The target is acylphosphatase from Acidobacteriota.

Target sequence: MNIARRFFISGEVQGVGYRFFAQRAAARHQITGYVRNLPDGRVEVWAEGMPANIEGFKKDLATGPRLAIVEKIEEVAVEPTGQYTSFLIER

Starting nanobody binder, numbered sequentially along the chain: QLQLVESGGGLVQAGGSLRLSCTASGSTDAMGWFRQGPGKEREFVAVIIIGSGRTYYVDSVKGRFTISRDNAKNTLYLQMNSLKSEDTAVYYCAAISEAYGDTEYWGKGTRVTVSS

Predicted complex (target, then binder):
Amino acid sequence: MNIARRFFISGEVQGVGYRFFAQRAAARHQITGYVRNLPDGRVEVWAEGMPANIEGFKKDLATGPRLAIVEKIEEVAVEPTGQYTSFLIER
Amino acid sequence: QLQLVESGGGLVQAGGSLRLSCTASGSTDAMGWFRQGPGKEREFVAVIIIGSGRTYYVDSVKGRFTISRDNAKNTLYLQMNSLKSEDTAVYYCAAISEAYGDTEYWGKGTRVTVSS
């Protein structure tokens, strides 16, 4: 049974390759959804997948790419939409 | 392709100093230093975010190492003071730039050996 989570990542996370890192991590964990930069400097991730895969994905998001400084990750439980067939980088 | 060329490595006695340099062939959004000691995995040393100028260091080098950048020369520096034998490693320059895509670019490394 798929679940959904919305993550907000704070720190030095824009301009450091975070969105492409997230897309690669999503592929590894069979996650669908999206990632985008927010105007306030955070990164937003919408993730749908199996519970264990979401946990693995969250650990990768908390690490981030090598030049990122991840200071905080906030997680909100949401309802899966079933609308995503892949994991997209949004504007 | 963004190219990164390190220099400044060498042999130095414990307690001594070295300054490493890394010149980037184009614009960068963040640059940093990583190191790989004998038999160890590559580890983070320091990063500078170009737009804000904010810097971050691994705890083991705080107070001894200073990362800085000369924007006019596209050159990143690592001033290493009070060197210890555990600082012996190959030091790698890394960078990311939206102008050059979504992946990390790495230099070939410069070797630092600290003798006791």

Every structure and every effect on binding described here is a computational prediction, not a measurement.

If we put alanine in place of Ile96 and asparagine in place of Asp102, does the binder hold onto the target any differently? Yes, it is predicted to hold on better, and both edits are carried forward. Ile96 rests against the target's Val16, Gly17 and Leu67, whereas alanine keeps only Val16. Asn102 gives up the aspartate's packing against target Phe20 and its salt bridge to target Arg24. These losses do not explain the gain, and neither edit can be credited alone.

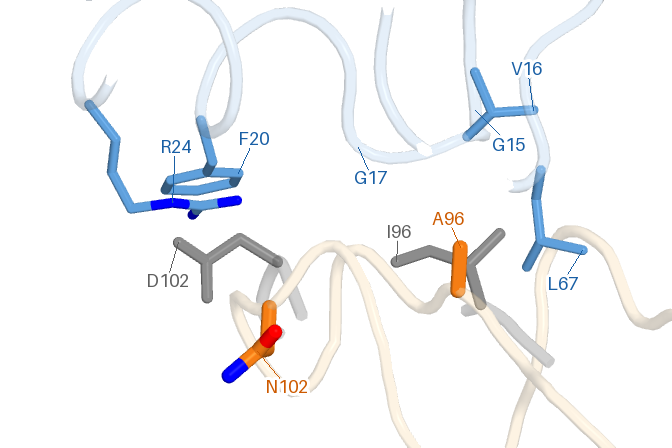
Alanine in place of Ile96 and asparagine in place of Asp102, with old side chains gray, new ones orange and target residues, including Val16, Phe20 and Arg24, blue. Only one of the repeated predictions is pictured each time, with dashes for its possible hydrogen bonds; a bond that most other predictions lack is treated as absent in the text.

How does phenylalanine in place of Ala95, with tyrosine in place of Glu104, look for binding? Poor: predicted binding falls far below that of the best design so far. Ala95 grazes the target's Leu67 and Glu104 lies against its Arg66. The variant cannot be placed reliably, so crowding by the aromatic rings is only a possible cause.

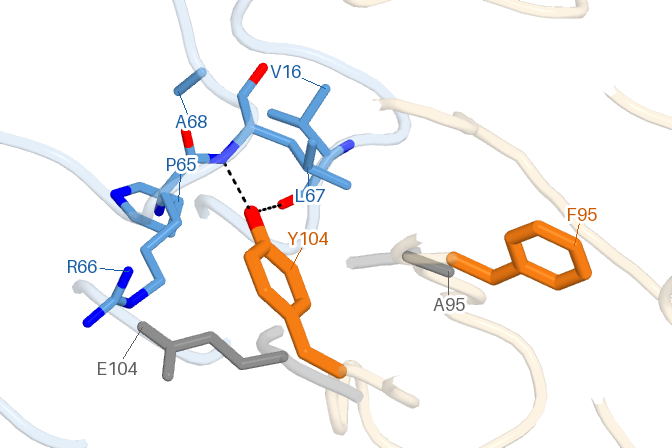
Phenylalanine in place of Ala95 and tyrosine in place of Glu104, with target Arg66 and Leu67.

With aspartate in place of Arg54, would binding suffer? Yes, it is predicted to suffer. The binder's arginine forms a salt bridge with target Glu12. Aspartate puts a negative charge beside that glutamate, probably turning attraction into repulsion, and binder Val47 also loses contact with target Ile69.

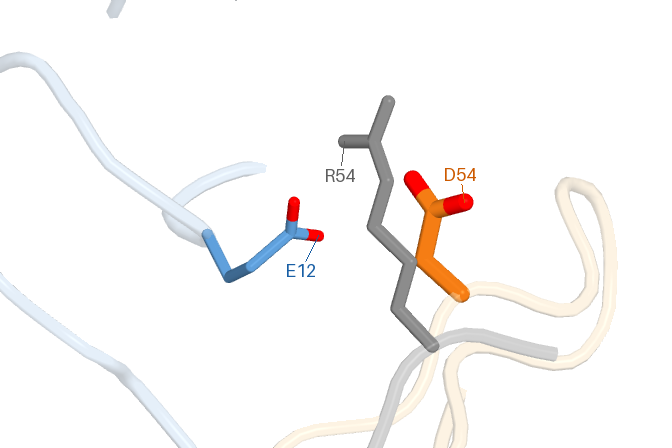
Aspartate in place of Arg54, with target Glu12.

Does tryptophan in place of Ala96, with valine in place of Glu98, make the binder stick better? No, modelled binding is far worse, and no dependable pose emerges. Tryptophan may be too large for the spot where alanine meets target Val16, and valine cannot reproduce the glutamate's salt bridge to target Arg19. Either edit could be responsible.

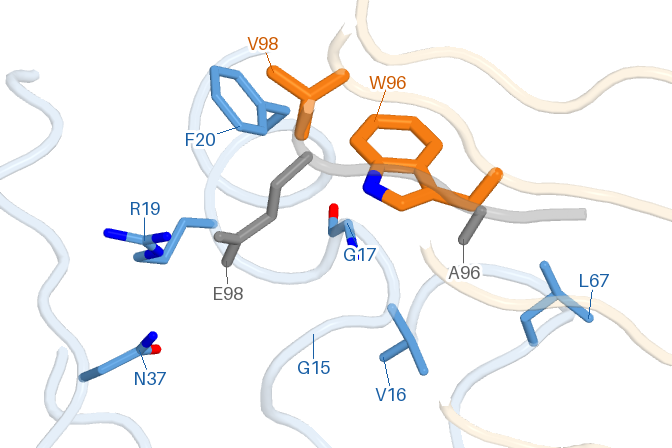
Tryptophan in place of Ala96 and valine in place of Glu98, with target Val16 and Arg19.

If we put arginine in place of Ala30 and tyrosine in place of Thr103, does the binder's hold change? Yes, its predicted hold is far weaker. Ala30 sits at the edge of contact with the target's Gly15, Val16 and Leu67, while Thr103 meets its Phe20. Both replacements are larger and may not fit, though the variant's pose is too uncertain to tell.

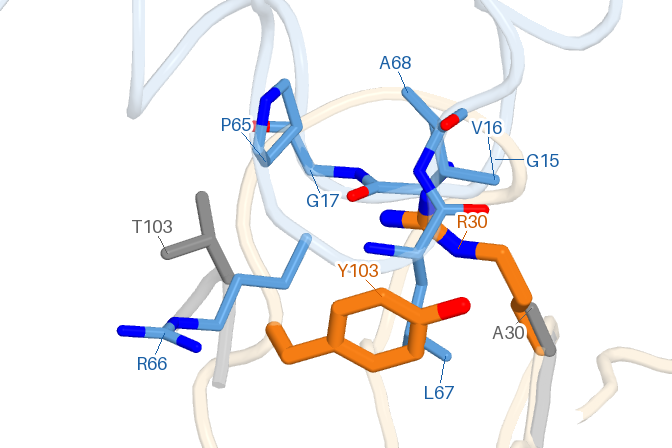
Arginine in place of Ala30 and tyrosine in place of Thr103, laid onto the earlier design's pose, with target Gly15, Val16 and Leu67.

How does binding fare with arginine in place of Ile49 and glutamine in place of Glu98? Poorly; it deteriorates in the prediction. Arg49 keeps the isoleucine's packing against target Glu12, adds a salt bridge to it and hydrogen-bonds to the backbone of target Gln14. Gln98 touches target Gly15 but lacks the salt bridge to target Arg19. That loss may outweigh the new bonds, but this step cannot separate the edits.

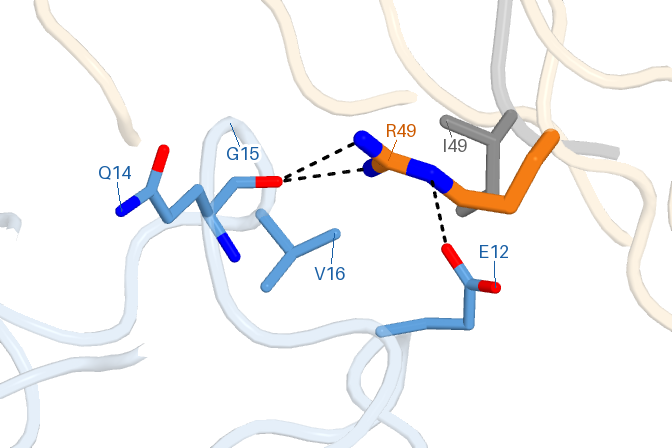
Arginine in place of Ile49, with target Glu12 and Gln14.

Would phenylalanine in place of Ile49 harm binding? No, binding is predicted to improve, and the edit is kept. Where isoleucine meets only the target's Glu12, the ring also reaches its Val16 and Ile69, plausibly burying more nonpolar surface. Binder Glu98 also gains hydrogen bonds to the target's Asn37 and Gly15 backbone.

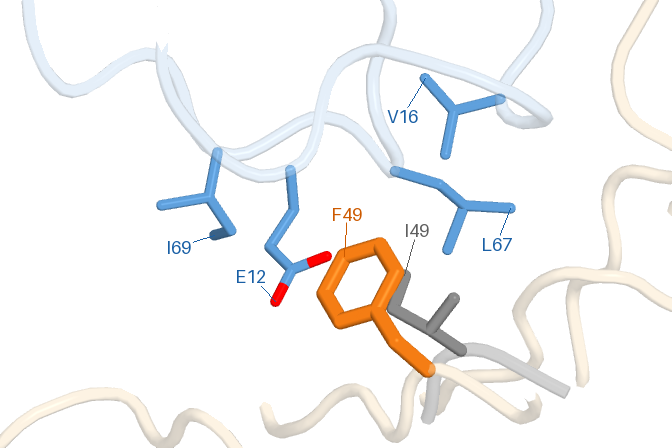
Phenylalanine in place of Ile49, with target Glu12, Val16 and Ile69.

Does isoleucine in place of Ala30 help the binder stick? No, it makes computed binding far worse. Alanine only brushes the target's Val16 and Leu67, and with isoleucine there is no trustworthy pose. A light contact, it seems, need not mean there is room for a larger side chain.

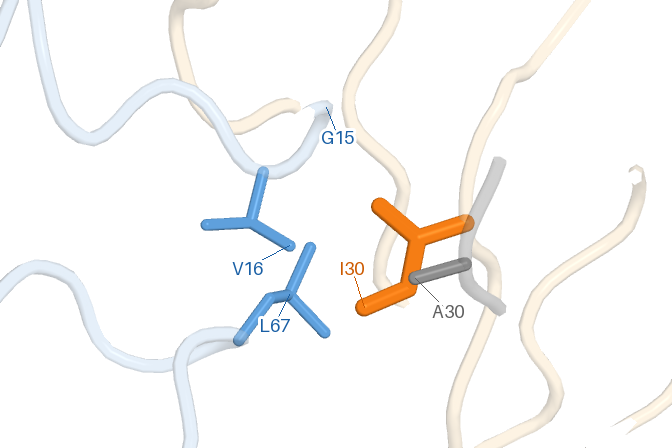
Isoleucine in place of Ala30, with target Val16 and Leu67.

With aspartate in place of Asn102, does the binder hold on any differently? Not really; the predicted hold is about the same, so asparagine stays. Both residues lean on target Phe20. Aspartate adds packing against target Gly17, hydrogen bonds to the target backbone at Val16 and Gly17, and a salt bridge to target Arg19. The contacts do not explain why these additions bring no benefit.

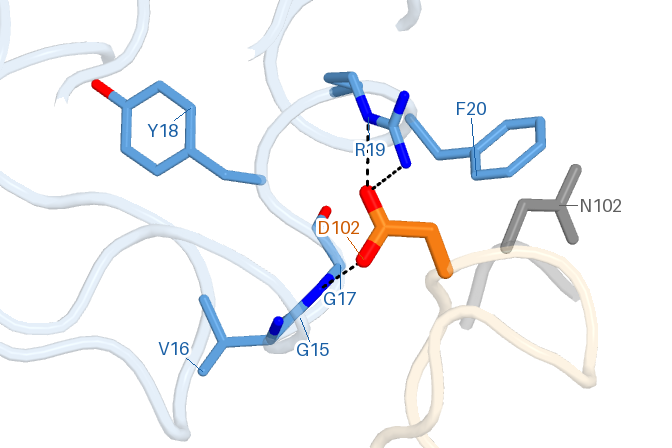
Aspartate in place of Asn102, with target Val16, Gly17, Arg19 and Phe20.

What is the outlook for lysine in place of Gly32? Poor, with a large drop in predicted binding. Glycine makes only glancing contact with target Leu67, and the lysine variant has no reliable placement. A long, charged side chain is probably hard to accommodate beside this nonpolar leucine.

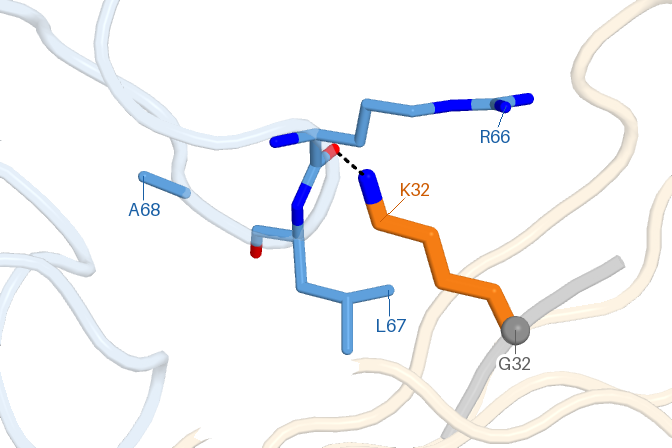
Lysine in place of Gly32, with target Arg66, Leu67 and Ala68.

If alanine stood in place of Phe49, would binding suffer? Yes, it is expected to weaken. The ring's packing against the target's Glu12, Val16 and Ile69 dwindles to a faint touch on Glu12, and binder Glu98 loses its hydrogen bonds to target Gly15 and Asn37. A new salt bridge from binder Arg54 to target Glu71 apparently cannot compensate.

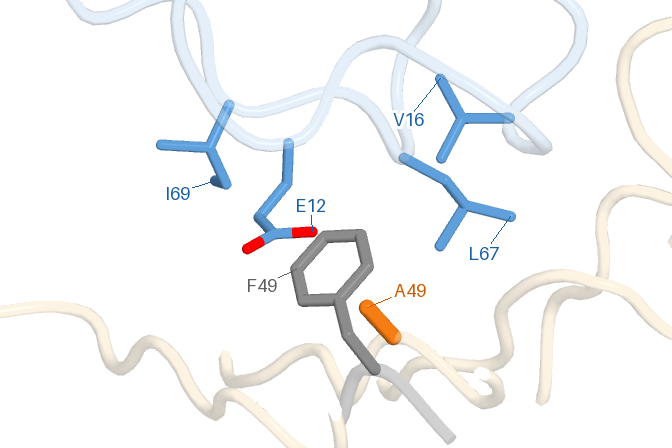
Alanine in place of Phe49, with target Glu12, Val16 and Ile69.

Does methionine in place of Ala96 make the binder stick better? No, modelled binding is worse. Methionine meets target Val16 just as alanine does, while binder Glu98 loses its hydrogen bonds to target Gly15 and Asn37. The extra bulk finds no new partner and may nudge the binder's loop out of position.

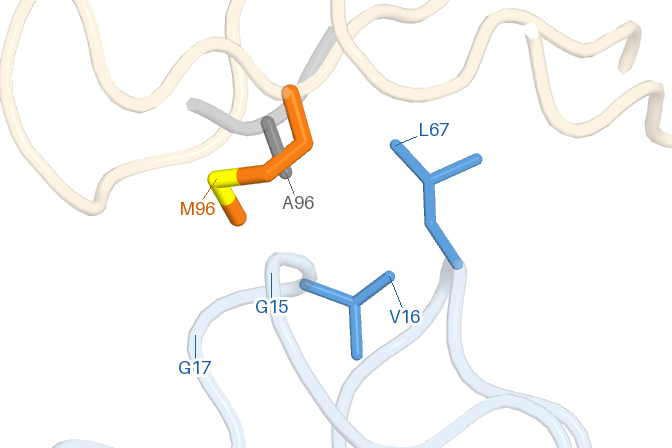
Methionine in place of Ala96, with target Gly15, Val16 and Leu67.

If we put tryptophan in place of Tyr56, does the binder's grip change? Not really; the prediction is much as before, and tyrosine stays. Tryptophan keeps the packing against target Ile69 but drops that against target Glu12. Meanwhile binder Phe49 reaches target Leu67 and binder Arg54 forms a salt bridge with target Glu71, so gains and losses may cancel.

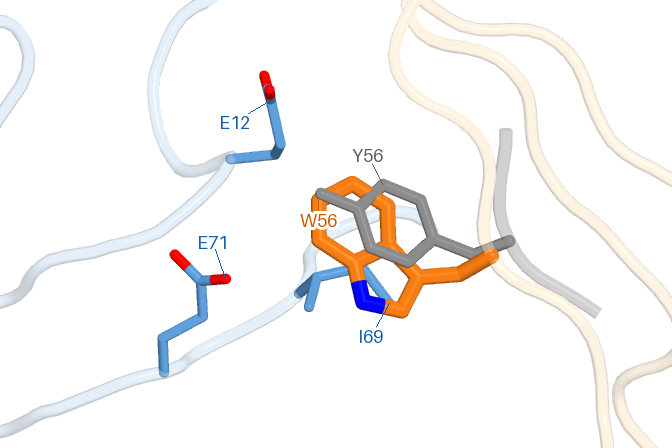
Tryptophan in place of Tyr56, with target Glu12, Ile69 and Glu71.

How does glycine in place of Asp29 look for binding? Promising: predicted binding improves greatly, making this the best design so far. Aspartate lies against target Gly15, whereas glycine merely skims Gly15 and Val16. Binder Val47 and Phe49 now meet target Leu67, and Phe49 also reaches target Ala68, although binder Glu98 loses its hydrogen bonds to target Gly15 and Asn37. Removing the side chain may let the nonpolar surfaces settle closer together.

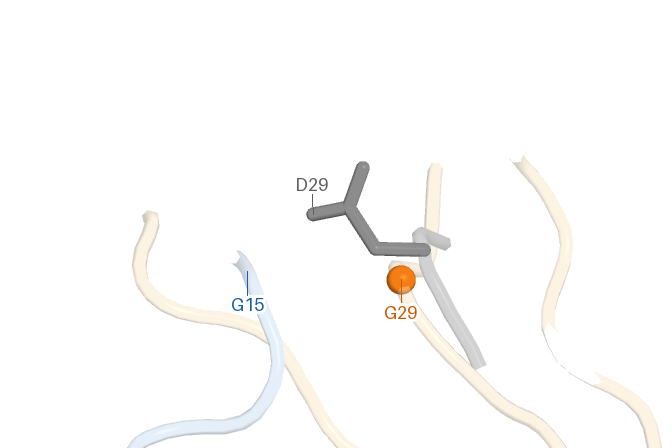
Glycine in place of Asp29, with target Gly15.

Would binding suffer with lysine in place of Tyr56 and methionine in place of Glu98? Yes, it is computed to be worse. Lysine still meets target Ile69 but loses the tyrosine's packing against target Glu12 and hydrogen bond to target Glu71. Glu98 lies against the target's Gly15, Gly17 and Phe20, bonds to its Gly17 backbone and pairs with its Arg19; methionine keeps only Gly15. Binder Arg54 also loses its salt bridge to target Glu12. Both edits may contribute.

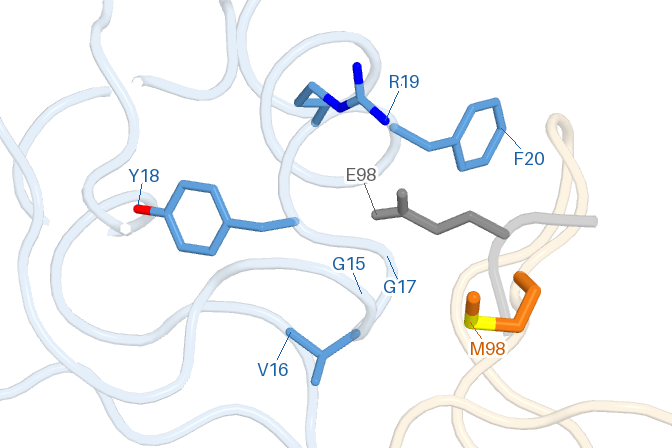
Methionine in place of Glu98, with target Gly15, Gly17, Arg19 and Phe20.

Does the binder stick better with asparagine in place of Glu98? No, predicted binding worsens. Asparagine preserves the contact with target Gly15 and the hydrogen bond to the target's Gly17 backbone, but loses the salt bridge to its Arg19 and the packing against its Gly17 and Phe20. The salt bridge from binder Glu104 to target Arg66 goes too. Glutamate's charge and reach both seem useful.

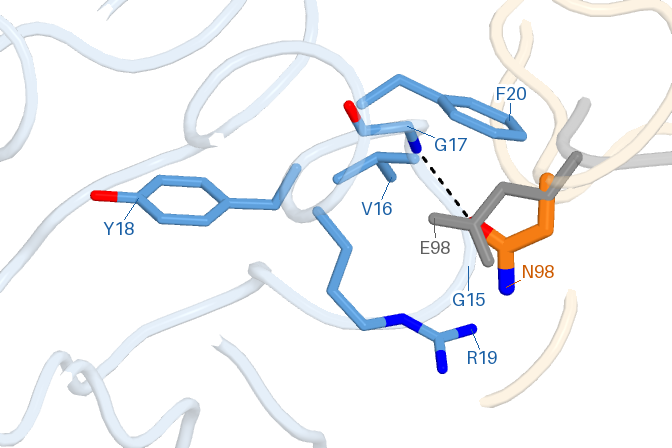
Asparagine in place of Glu98, with target Gly15, Gly17, Arg19 and Phe20.

If we put leucine in place of Gly29 and histidine in place of Tyr56, does the binder hold on differently? Yes, its modelled hold is far weaker. Leucine rests against target Gly15, which glycine only skims, and histidine keeps target Ile69 but loses target Glu12 and Glu71. Binder Phe49 parts from target Leu67 and Ala68, and binder Ser52 loses its hydrogen bond to target Glu12. Renewed bulk at position 29 may undo the closer fit, though histidine could share the blame.

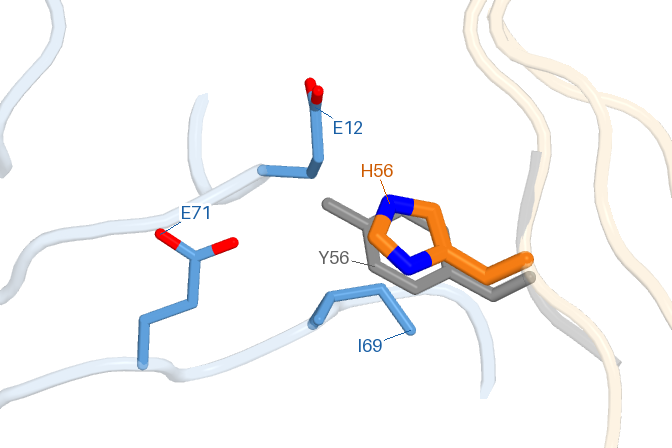
Histidine in place of Tyr56, with target Glu12, Ile69 and Glu71.

The best design overall has glycine in place of Asp29, phenylalanine in place of Ile49, alanine in place of Ile96 and asparagine in place of Asp102. It is predicted to bind far better than the starting design, with a confidently modelled interface.

Final sequence: QLQLVESGGGLVQAGGSLRLSCTASGSTGAMGWFRQGPGKEREFVAVIFIGSGRTYYVDSVKGRFTISRDNAKNTLYLQMNSLKSEDTAVYYCAAASEAYGNTEYWGKGTRVTVSS

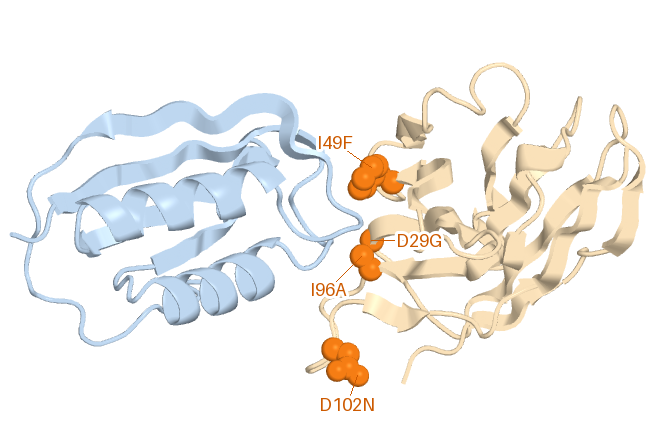
The whole final complex, with the target pale blue, the binder pale orange and side chains that differ from the start as orange spheres.

Against this target, the predictions favor close nonpolar packing around its Val16, Leu67, Ala68 and Ile69. Phenylalanine at binder position 49 spans this patch and does better than isoleucine or alanine, while the binder's Phe34, Val47, Ala94 and Ala96 gather around target Leu67. Small residues appear to make that fit possible: glycine at binder positions 29 and 32, and alanine at 30 and 96.

Around the patch, the predictions favor complementary charges: binder Arg54 with target Glu12 and Glu71, binder Glu98 with target Arg19, and binder Glu104 with target Arg66, though Glu104 is never edited alone. Binder Ser52 bonds to target Glu12, binder Thr103 meets target Gly17 and Phe20, and binder Trp106 lies against target Arg66. A large aromatic residue, tyrosine or tryptophan, suits binder position 56, and position 102 accepts asparagine or aspartate.

The predictions argue against enlarging the small positions, shrinking Phe49, placing an acid at 54 or neutralizing Glu98. They also caution against judging an edit by its own contacts, since new bonds can leave predicted binding unchanged and removing a side chain can improve the fit elsewhere.